Sequence changes in a three-helix minibinder against a winged helix-turn-helix regulator

The target is a winged helix-turn-helix transcriptional regulator from Halosimplex, and the sequence used may be one domain of it: MSADDEVESVATLLADDTVRCLLLATREGPLSAAEIADRCGVSETTVYRRIEDLAARDLVVEHTELDDGGHHSTYEATLDRVTVDVTDDGFEVAVERRDSMADAFTRLIEDL
The binder is an 81-residue minibinder, which starts as: SLDLIEEAAEEYFEAQLSKFQKRLEELEEELANTKSKKEARKLRRQIARVLREMAFYEEKREEVREAAKKKRKEMEEAAKQ

Here is the predicted structure of the unmutated complex.
Amino acid sequence: MSADDEVESVATLLADDTVRCLLLATREGPLSAAEIADRCGVSETTVYRRIEDLAARDLVVEHTELDDGGHHSTYEATLDRVTVDVTDDGFEVAVERRDSMADAFTRLIEDL
Amino acid sequence: SLDLIEEAAEEYFEAQLSKFQKRLEELEEELANTKSKKEARKLRRQIARVLREMAFYEEKREEVREAAKKKRKEMEEAAKQ
Repeated sequence: MSADDEVESVATLLADDTVRCLLLATREGPLSAAEIADRCGVSETTVYRRIEDLAARDLVVEHTELDDGGHHSTYEATLDRVTVDVTDDGFEVAVERRDSMADAFTRLIEDL
Repeated sequence: SLDLIEEAAEEYFEAQLSKFQKRLEELEEELANTKSKKEARKLRRQIARVLREMAFYEEKREEVREAAKKKRKEMEEAAKQ
């Protein structure tokens, strides 16, 4: 993928209201598709479609949890920062992702 | 179990910080040896990213230390009852 294609791809994602809401809603931790849909005022179908778009770019982490009702998935968007530089050689794009492992230790301690 | 989580966390953060410190030293050496303005700009951007990563891990390490301190205090108070 060229740098121009990458700029367009990320810009298209960020232009989507559901994607922006999903990024903000999951900053505090992973949520189920139903929880995201409720917070963002969209259908679960729309949420799954946007999760697929994010997954194609490695911008979402899925957590599979076992409960009394069987398996369910929660999702956490990992996009943290996008930097675009306009240079003599064209666009230079950097996408930075959050490390969810670094966040997990505090939750483990608090849940003791 | 609190001790085990703290120990795992410290190992994790030290490994990440050590990795980025080594990367920083490599990038600084490359920057000192480059003659190209174009490459120097790229190296400076990479250095800035590494510094942000190190700051993030330092912050998270401190956050875990504070959480453990708070939890240990709560456990001590509970033991008095």
All structures and binding effects described here are computed inferences, not experimental observations.

The first mutant, Y12→S/R49→Q, is built on the starting design, which serves as the parent. Binder Y12, on helix 1, hydrogen-bonds to target D99 and lies against M101, A102 and F105. Binder R49, on helix 2, rests on target E96. The interaction between the target and the Y12→S/R49→Q variant is predicted to suffer badly, and the parent stays. S12 keeps only M101 and F105, Q49 makes slight contact with A94, and the whole pose shifts. The likely reason is that serine is too small to replace the tyrosine's contacts, although the two mutations are not separated.

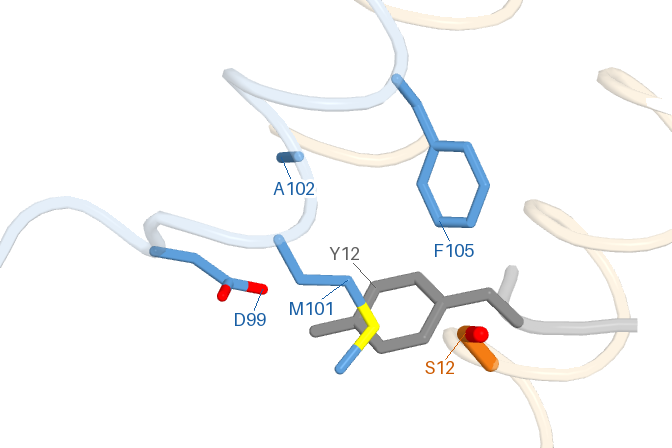
Close-up of Y12→S near target residues D99, M101, A102 and F105, with the old side chain in gray, the new one in orange and the target's residues in blue. Throughout, dashed lines are the polar contacts of just the one model drawn; the text goes by what most predictions agree on, which may be fewer bonds.

The next mutant carries A9→K alone. Binder A9, on helix 1, sits directly against target F105. A9→K is predicted to make the binder bind the target far worse, so the parent is unchanged. The model gives no reliable placement for K9, hence no new contacts to read. A plausible reason is that a long, charged side chain is poorly suited to a place beside an aromatic ring.

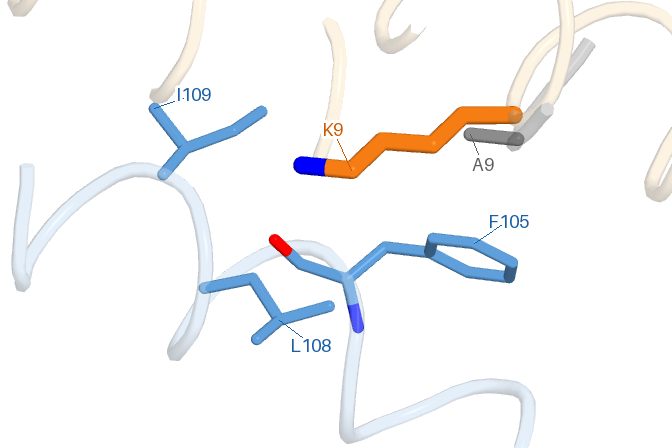
Close-up of A9→K, laid onto the parent's pose, with target residues F105, L108 and I109.

In the K60→R mutant, the position lies on helix 2, where binder K60 touches target A102 and forms a salt bridge with D103. Toward the target, the K60→R variant is predicted to be the weaker binder, by a plain margin, and it is set aside. R60 still touches A102 but no longer pairs with D103. Both side chains are positively charged, so charge alone does not explain the result; the larger arginine head group may simply fit less well here.

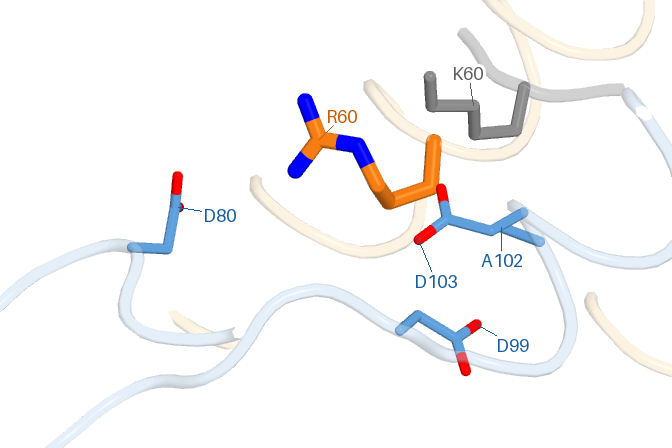
Close-up of K60→R near target residues D99, A102 and D103.

The A9→V/V64→S mutant changes two residues that both lie on target F105, A9 from helix 1 and V64 from helix 2. The binder is likely on par with the parent, which is kept. V9 still covers F105, while S64 makes only light contact with F105, T106 and I109. Binder L2 and I5 lose contact with I109, but A67 and A68 gain contacts with T106 and I109. Valine, still small and nonpolar, probably suits the F105 surface, though the pair is tested only together.

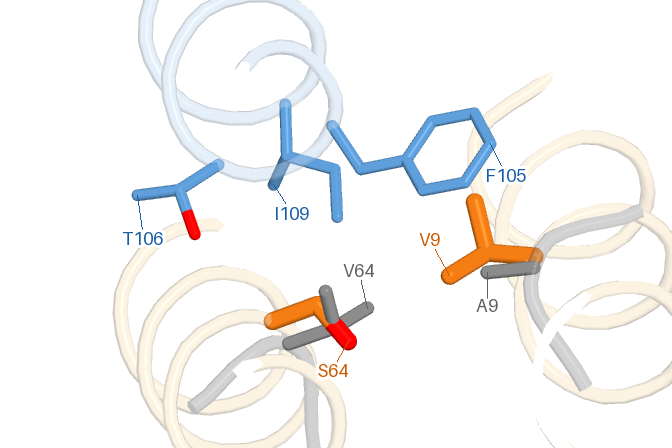
Close-up of A9→V and V64→S near target residues F105, T106 and I109.

The I5→V/Y57→R mutant alters one residue on each helix. Binder I5 contacts target L108, I109 and L112; binder Y57 hydrogen-bonds to D99 and also touches A102. What I5→V/Y57→R does to binding, by prediction, is leave it about as it is, and the parent remains. V5 keeps L108 and I109 but loses L112, while R57 forms a salt bridge with D99. The new charge pairing may offset the lost contacts.

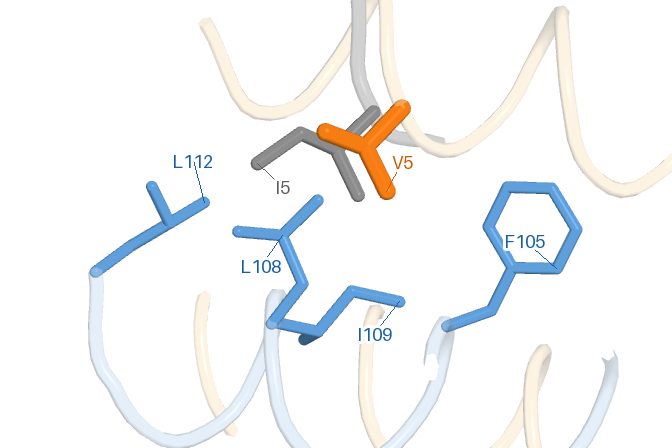
Close-up of I5→V near target residues F105, L108, I109 and L112.

The A68→G mutant tests a helix 2 residue whose contact with target I109 is slight. The interaction between the target and the A68→G variant is predicted to be essentially unaffected, and the parent stays. G68 has the same slight contact with I109. Removing a small methyl group from the margin of the interface probably costs little.

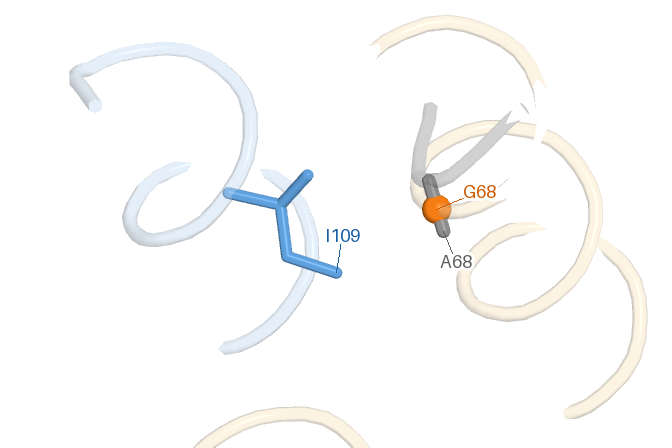
Close-up of A68→G near target residue I109.

The F13→V/R49→Y mutant again pairs the two helices. Binder F13, on helix 1, contacts target A102 and F105, and binder R49, on helix 2, lies along E96. F13→V/R49→Y is predicted to make the binder bind the target far worse, so neither mutation is carried forward. Neither new side chain has a dependable position in the model. The loss of an aromatic group facing F105 may contribute, but the contacts cannot divide the blame.

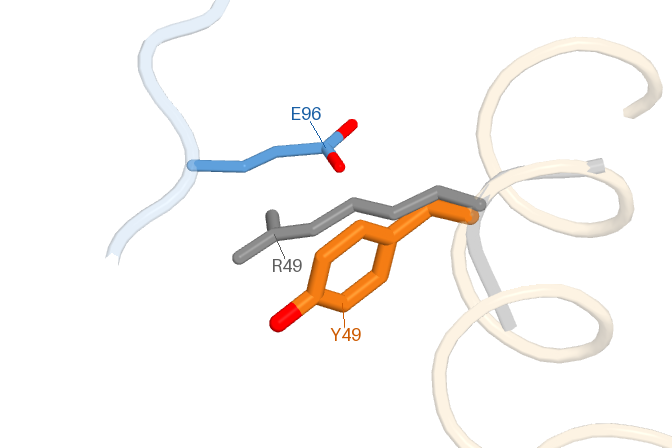
Close-up of R49→Y, laid onto the parent's pose, with target residue E96.

The Y12→R/A67→R mutant returns to binder Y12, with its D99 hydrogen bond and its contacts to M101, A102 and F105, and adds a change at A67, a helix 2 residue that only grazes T106 and I109. Toward the target, this variant is predicted to be the weaker binder, and the parent stands. R67 gains a hydrogen bond to T106 and a salt bridge with E110, but R12 retains only M101 and F105. The new polar contacts apparently do not make up for what is lost elsewhere, including the salt bridge between binder R45 and target D85.

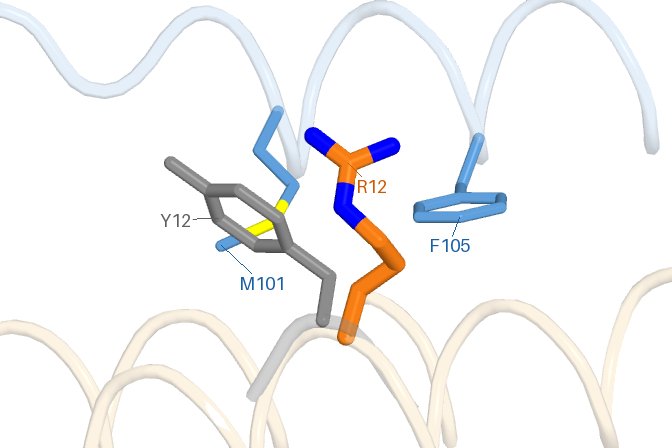
Close-up of Y12→R near target residues M101 and F105, with the old binder laid onto the new pose.

The Y57→E/E63→Q mutant changes two helix 2 residues: Y57, which contacts target D99 and A102, and E63, which has a faint contact with T106. The binder is likely on par with the parent, which is retained. E57 now places a negative charge close to negative D99, and Q63 behaves like E63. The contacts do not explain why so unfavorable a charge pairing leaves the prediction level.

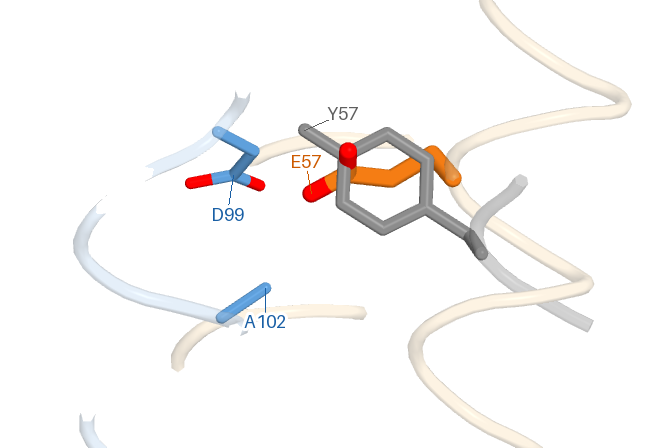
Close-up of Y57→E near target residues D99 and A102.

The I5→L/E53→K mutant swaps one hydrophobic residue for another on helix 1, where I5 meets target L108, I109 and L112, and reverses a charge on helix 2, where E53 has no steady contact. What I5→L/E53→K does to binding, by prediction, is strengthen it, and this mutant becomes the new parent. L5 keeps all three of its predecessor's contacts, and K53 gains a hydrogen bond to the backbone of target R97. That added bond is a possible reason for the gain, but the two mutations are not tested separately.

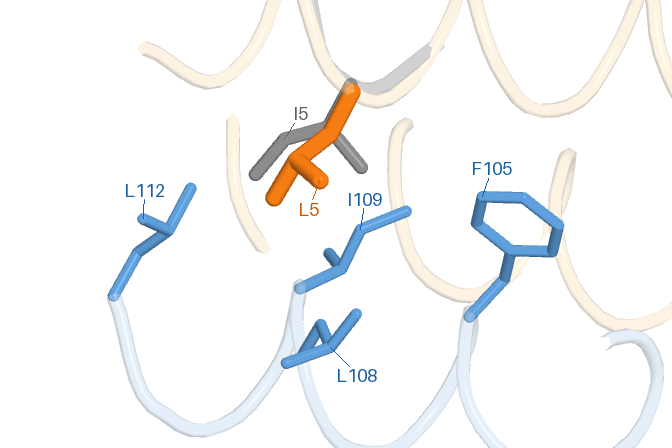
Close-up of I5→L near target residues F105, L108, I109 and L112.

The F56→Y mutant adds a hydroxyl group to a helix 2 aromatic residue that lies against target A102. The interaction between the target and the F56→Y variant is predicted to benefit greatly, and the mutation is carried forward into a new parent. Y56 contacts R98 and D99, with hydrogen bonds to the backbone of D99 and to D103. Since this is the only change, the gain belongs to it, and the likely reason is that tyrosine stays aromatic while adding polar contacts.

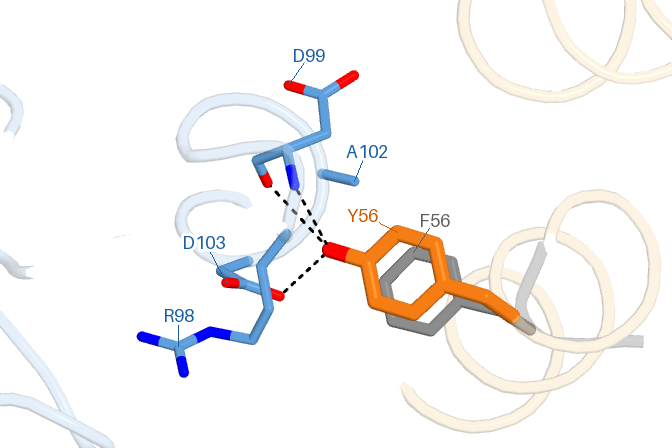
Close-up of F56→Y near target residues R98, D99, A102 and D103.

The R45→Y mutant affects a helix 2 residue that forms salt bridges with target D85 and E92. R45→Y is predicted to make the binder bind the target worse, so R45 is kept. Y45 rests on T83 and A94 instead. An uncharged ring cannot replace the arginine's pairing with two acidic residues, which probably accounts for the loss.

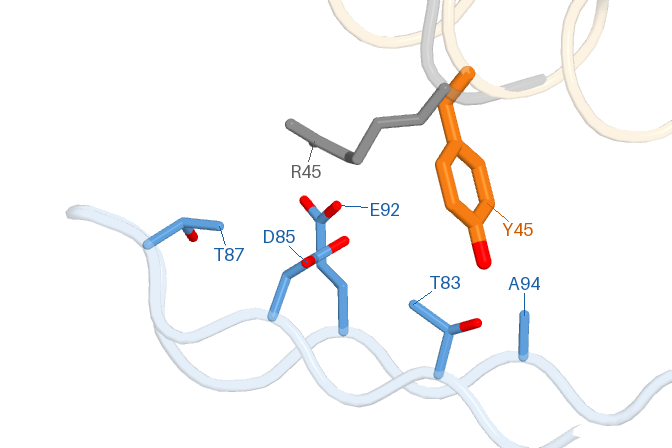
Close-up of R45→Y near target residues T83, D85, T87, E92 and A94.

The R49→N/Y56→W mutant alters two helix 2 positions. In the parent, binder R49 lies on target A94 and E96, and Y56 touches R98 and D99 while hydrogen-bonding to D103 and the backbone of D99. Toward the target, this variant is predicted to be much the weaker binder, and the parent stays. N49 keeps E96 only; W56 touches D99, A102 and D103 but makes neither hydrogen bond. Their loss is a likely contributor, even though binder R41 gains salt bridges with D89 and E92.

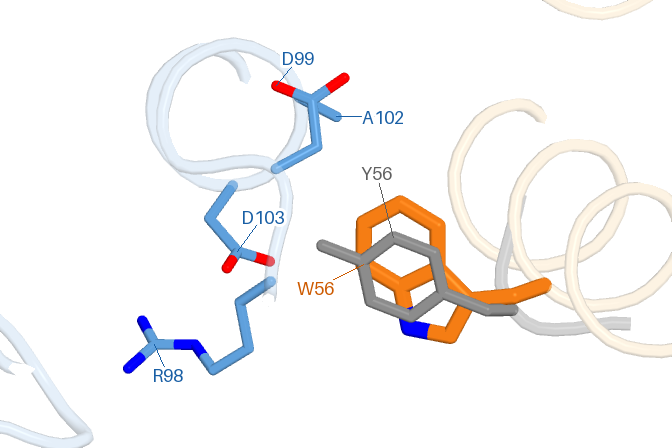
Close-up of Y56→W near target residues R98, D99, A102 and D103.

The L5→R/R49→Y mutant places a charge at helix 1 residue L5, which contacts target L108, I109 and L112, and removes one at helix 2 residue R49, which contacts A94 and E96. The binder is likely looser than the parent, which is kept. R5 hydrogen-bonds to the backbone of L108 but loses I109, and Y49 loses A94. A charged group probably sits poorly among these hydrophobic residues, though R49→Y may share the cost.

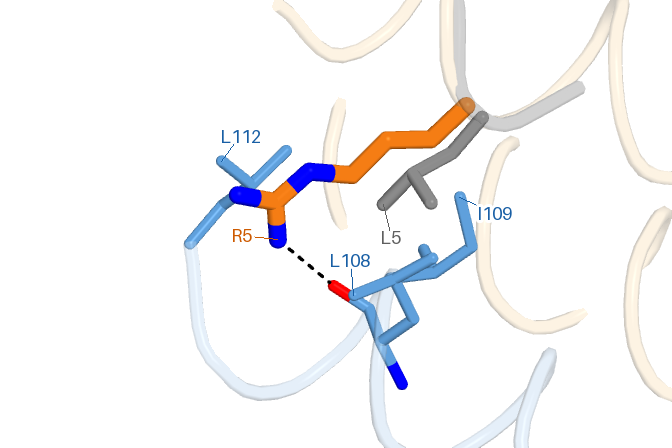
Close-up of L5→R near target residues L108, I109 and L112.

The L5→I/A8→M mutant restores isoleucine at position 5, facing target L108, I109 and L112, and enlarges A8, a helix 1 residue that just reaches F105. What L5→I/A8→M does to binding, by prediction, is leave it about as it is, and the parent remains. I5 keeps all three contacts, and M8 still only brushes F105. Leucine and isoleucine are similar in size and polarity, which fits the level result.

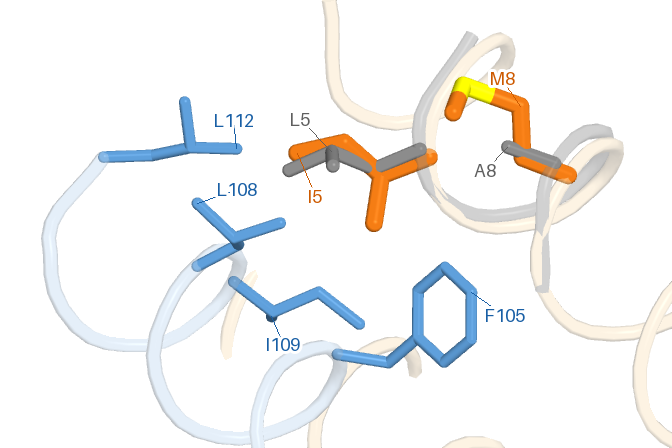
Close-up of L5→I and A8→M near target residues F105, L108, I109 and L112.

The A8→L/E58→R mutant enlarges the same helix 1 residue beside target F105 and reverses the charge of E58, a helix 2 residue without a steady target contact. The interaction between the target and the A8→L/E58→R variant is predicted to be largely unaffected, and the parent stays. L8 gains no firmer hold on F105, and R58 finds no steady partner. Both positions probably lie too far toward the edge to matter much.

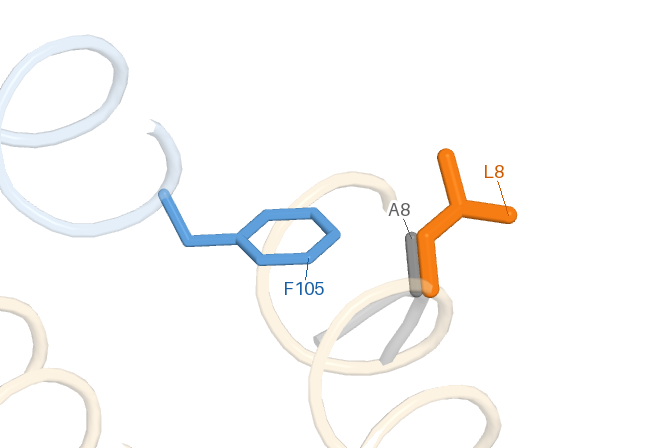
Close-up of A8→L near target residue F105.

The A9→Y/Y57→K mutant changes A9, which lies on target F105 from helix 1, and Y57, which hydrogen-bonds to D99 and touches A102 from helix 2. A9→Y/Y57→K is predicted to make the binder bind the target far worse, and the parent is kept. Y9 reaches A102 and F105, and K57 forms a salt bridge with D99, yet binder Y12 loses its contacts with D99 and A102. The bulky Y9 may crowd its neighbor, but the pair does not settle which mutation matters more.

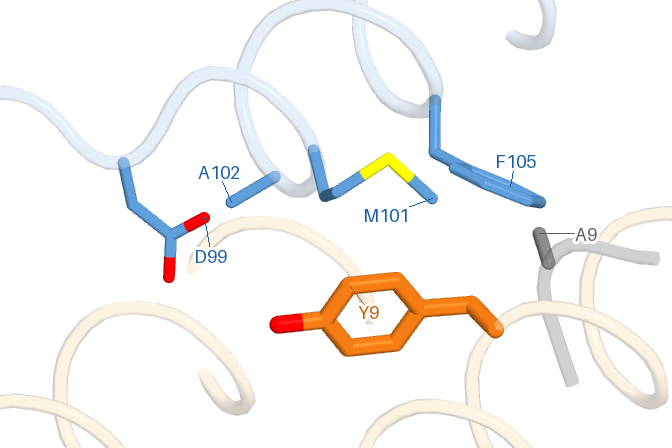
Close-up of A9→Y near target residues D99, M101, A102 and F105.

The best design overall is therefore the F56→Y mutant, which carries I5→L, E53→K and F56→Y and is predicted to bind far better than the starting design: SLDLLEEAAEEYFEAQLSKFQKRLEELEEELANTKSKKEARKLRRQIARVLRKMAYYEEKREEVREAAKKKRKEMEEAAKQ

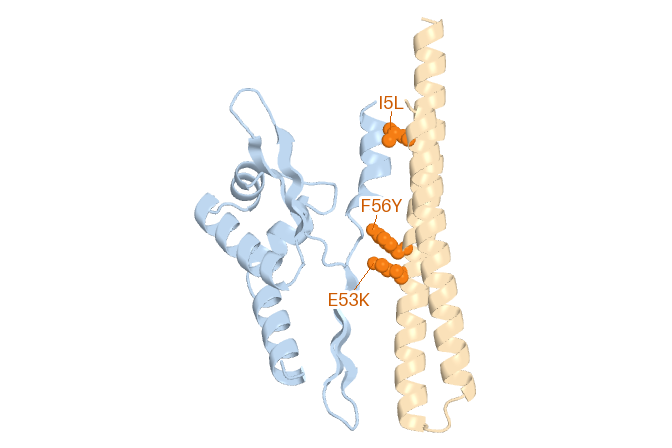
The whole final complex, with the target in pale blue, the binder in pale orange and the side chains that differ from the start as orange spheres.

The predictions favor a binder that meets this target with two kinds of surface. On helix 1, position 5 needs a hydrophobic side chain against target L108, I109 and L112; leucine and isoleucine appear interchangeable, while arginine does poorly in a paired test. Position 9 needs a small, nonpolar residue beside F105: lysine is clearly unfavorable, valine is tolerated in a pair, and tyrosine appears in a poor one. Tyrosine at 12 and phenylalanine at 13 are best kept, with some doubt, since their replacements were always paired.

On helix 2, the predictions favor positive side chains facing the target's acidic residues: arginine at 45 for D85 and E92, and lysine rather than arginine at 60 for D103. Lysine at 53 is promising but not proven on its own. The clearest single lesson is tyrosine at 56, which combines an aromatic ring with hydrogen bonds at D99 and D103; phenylalanine is predicted to be much weaker there, and tryptophan fares badly in a pair. Position 49 is best left as arginine, though no mutation there is tested alone. Position 57 seems more permissive, and positions 8 and 68 offer little to gain. What to avoid is charge or bulk beside F105, and the loss of positive charge opposite D85 and E92.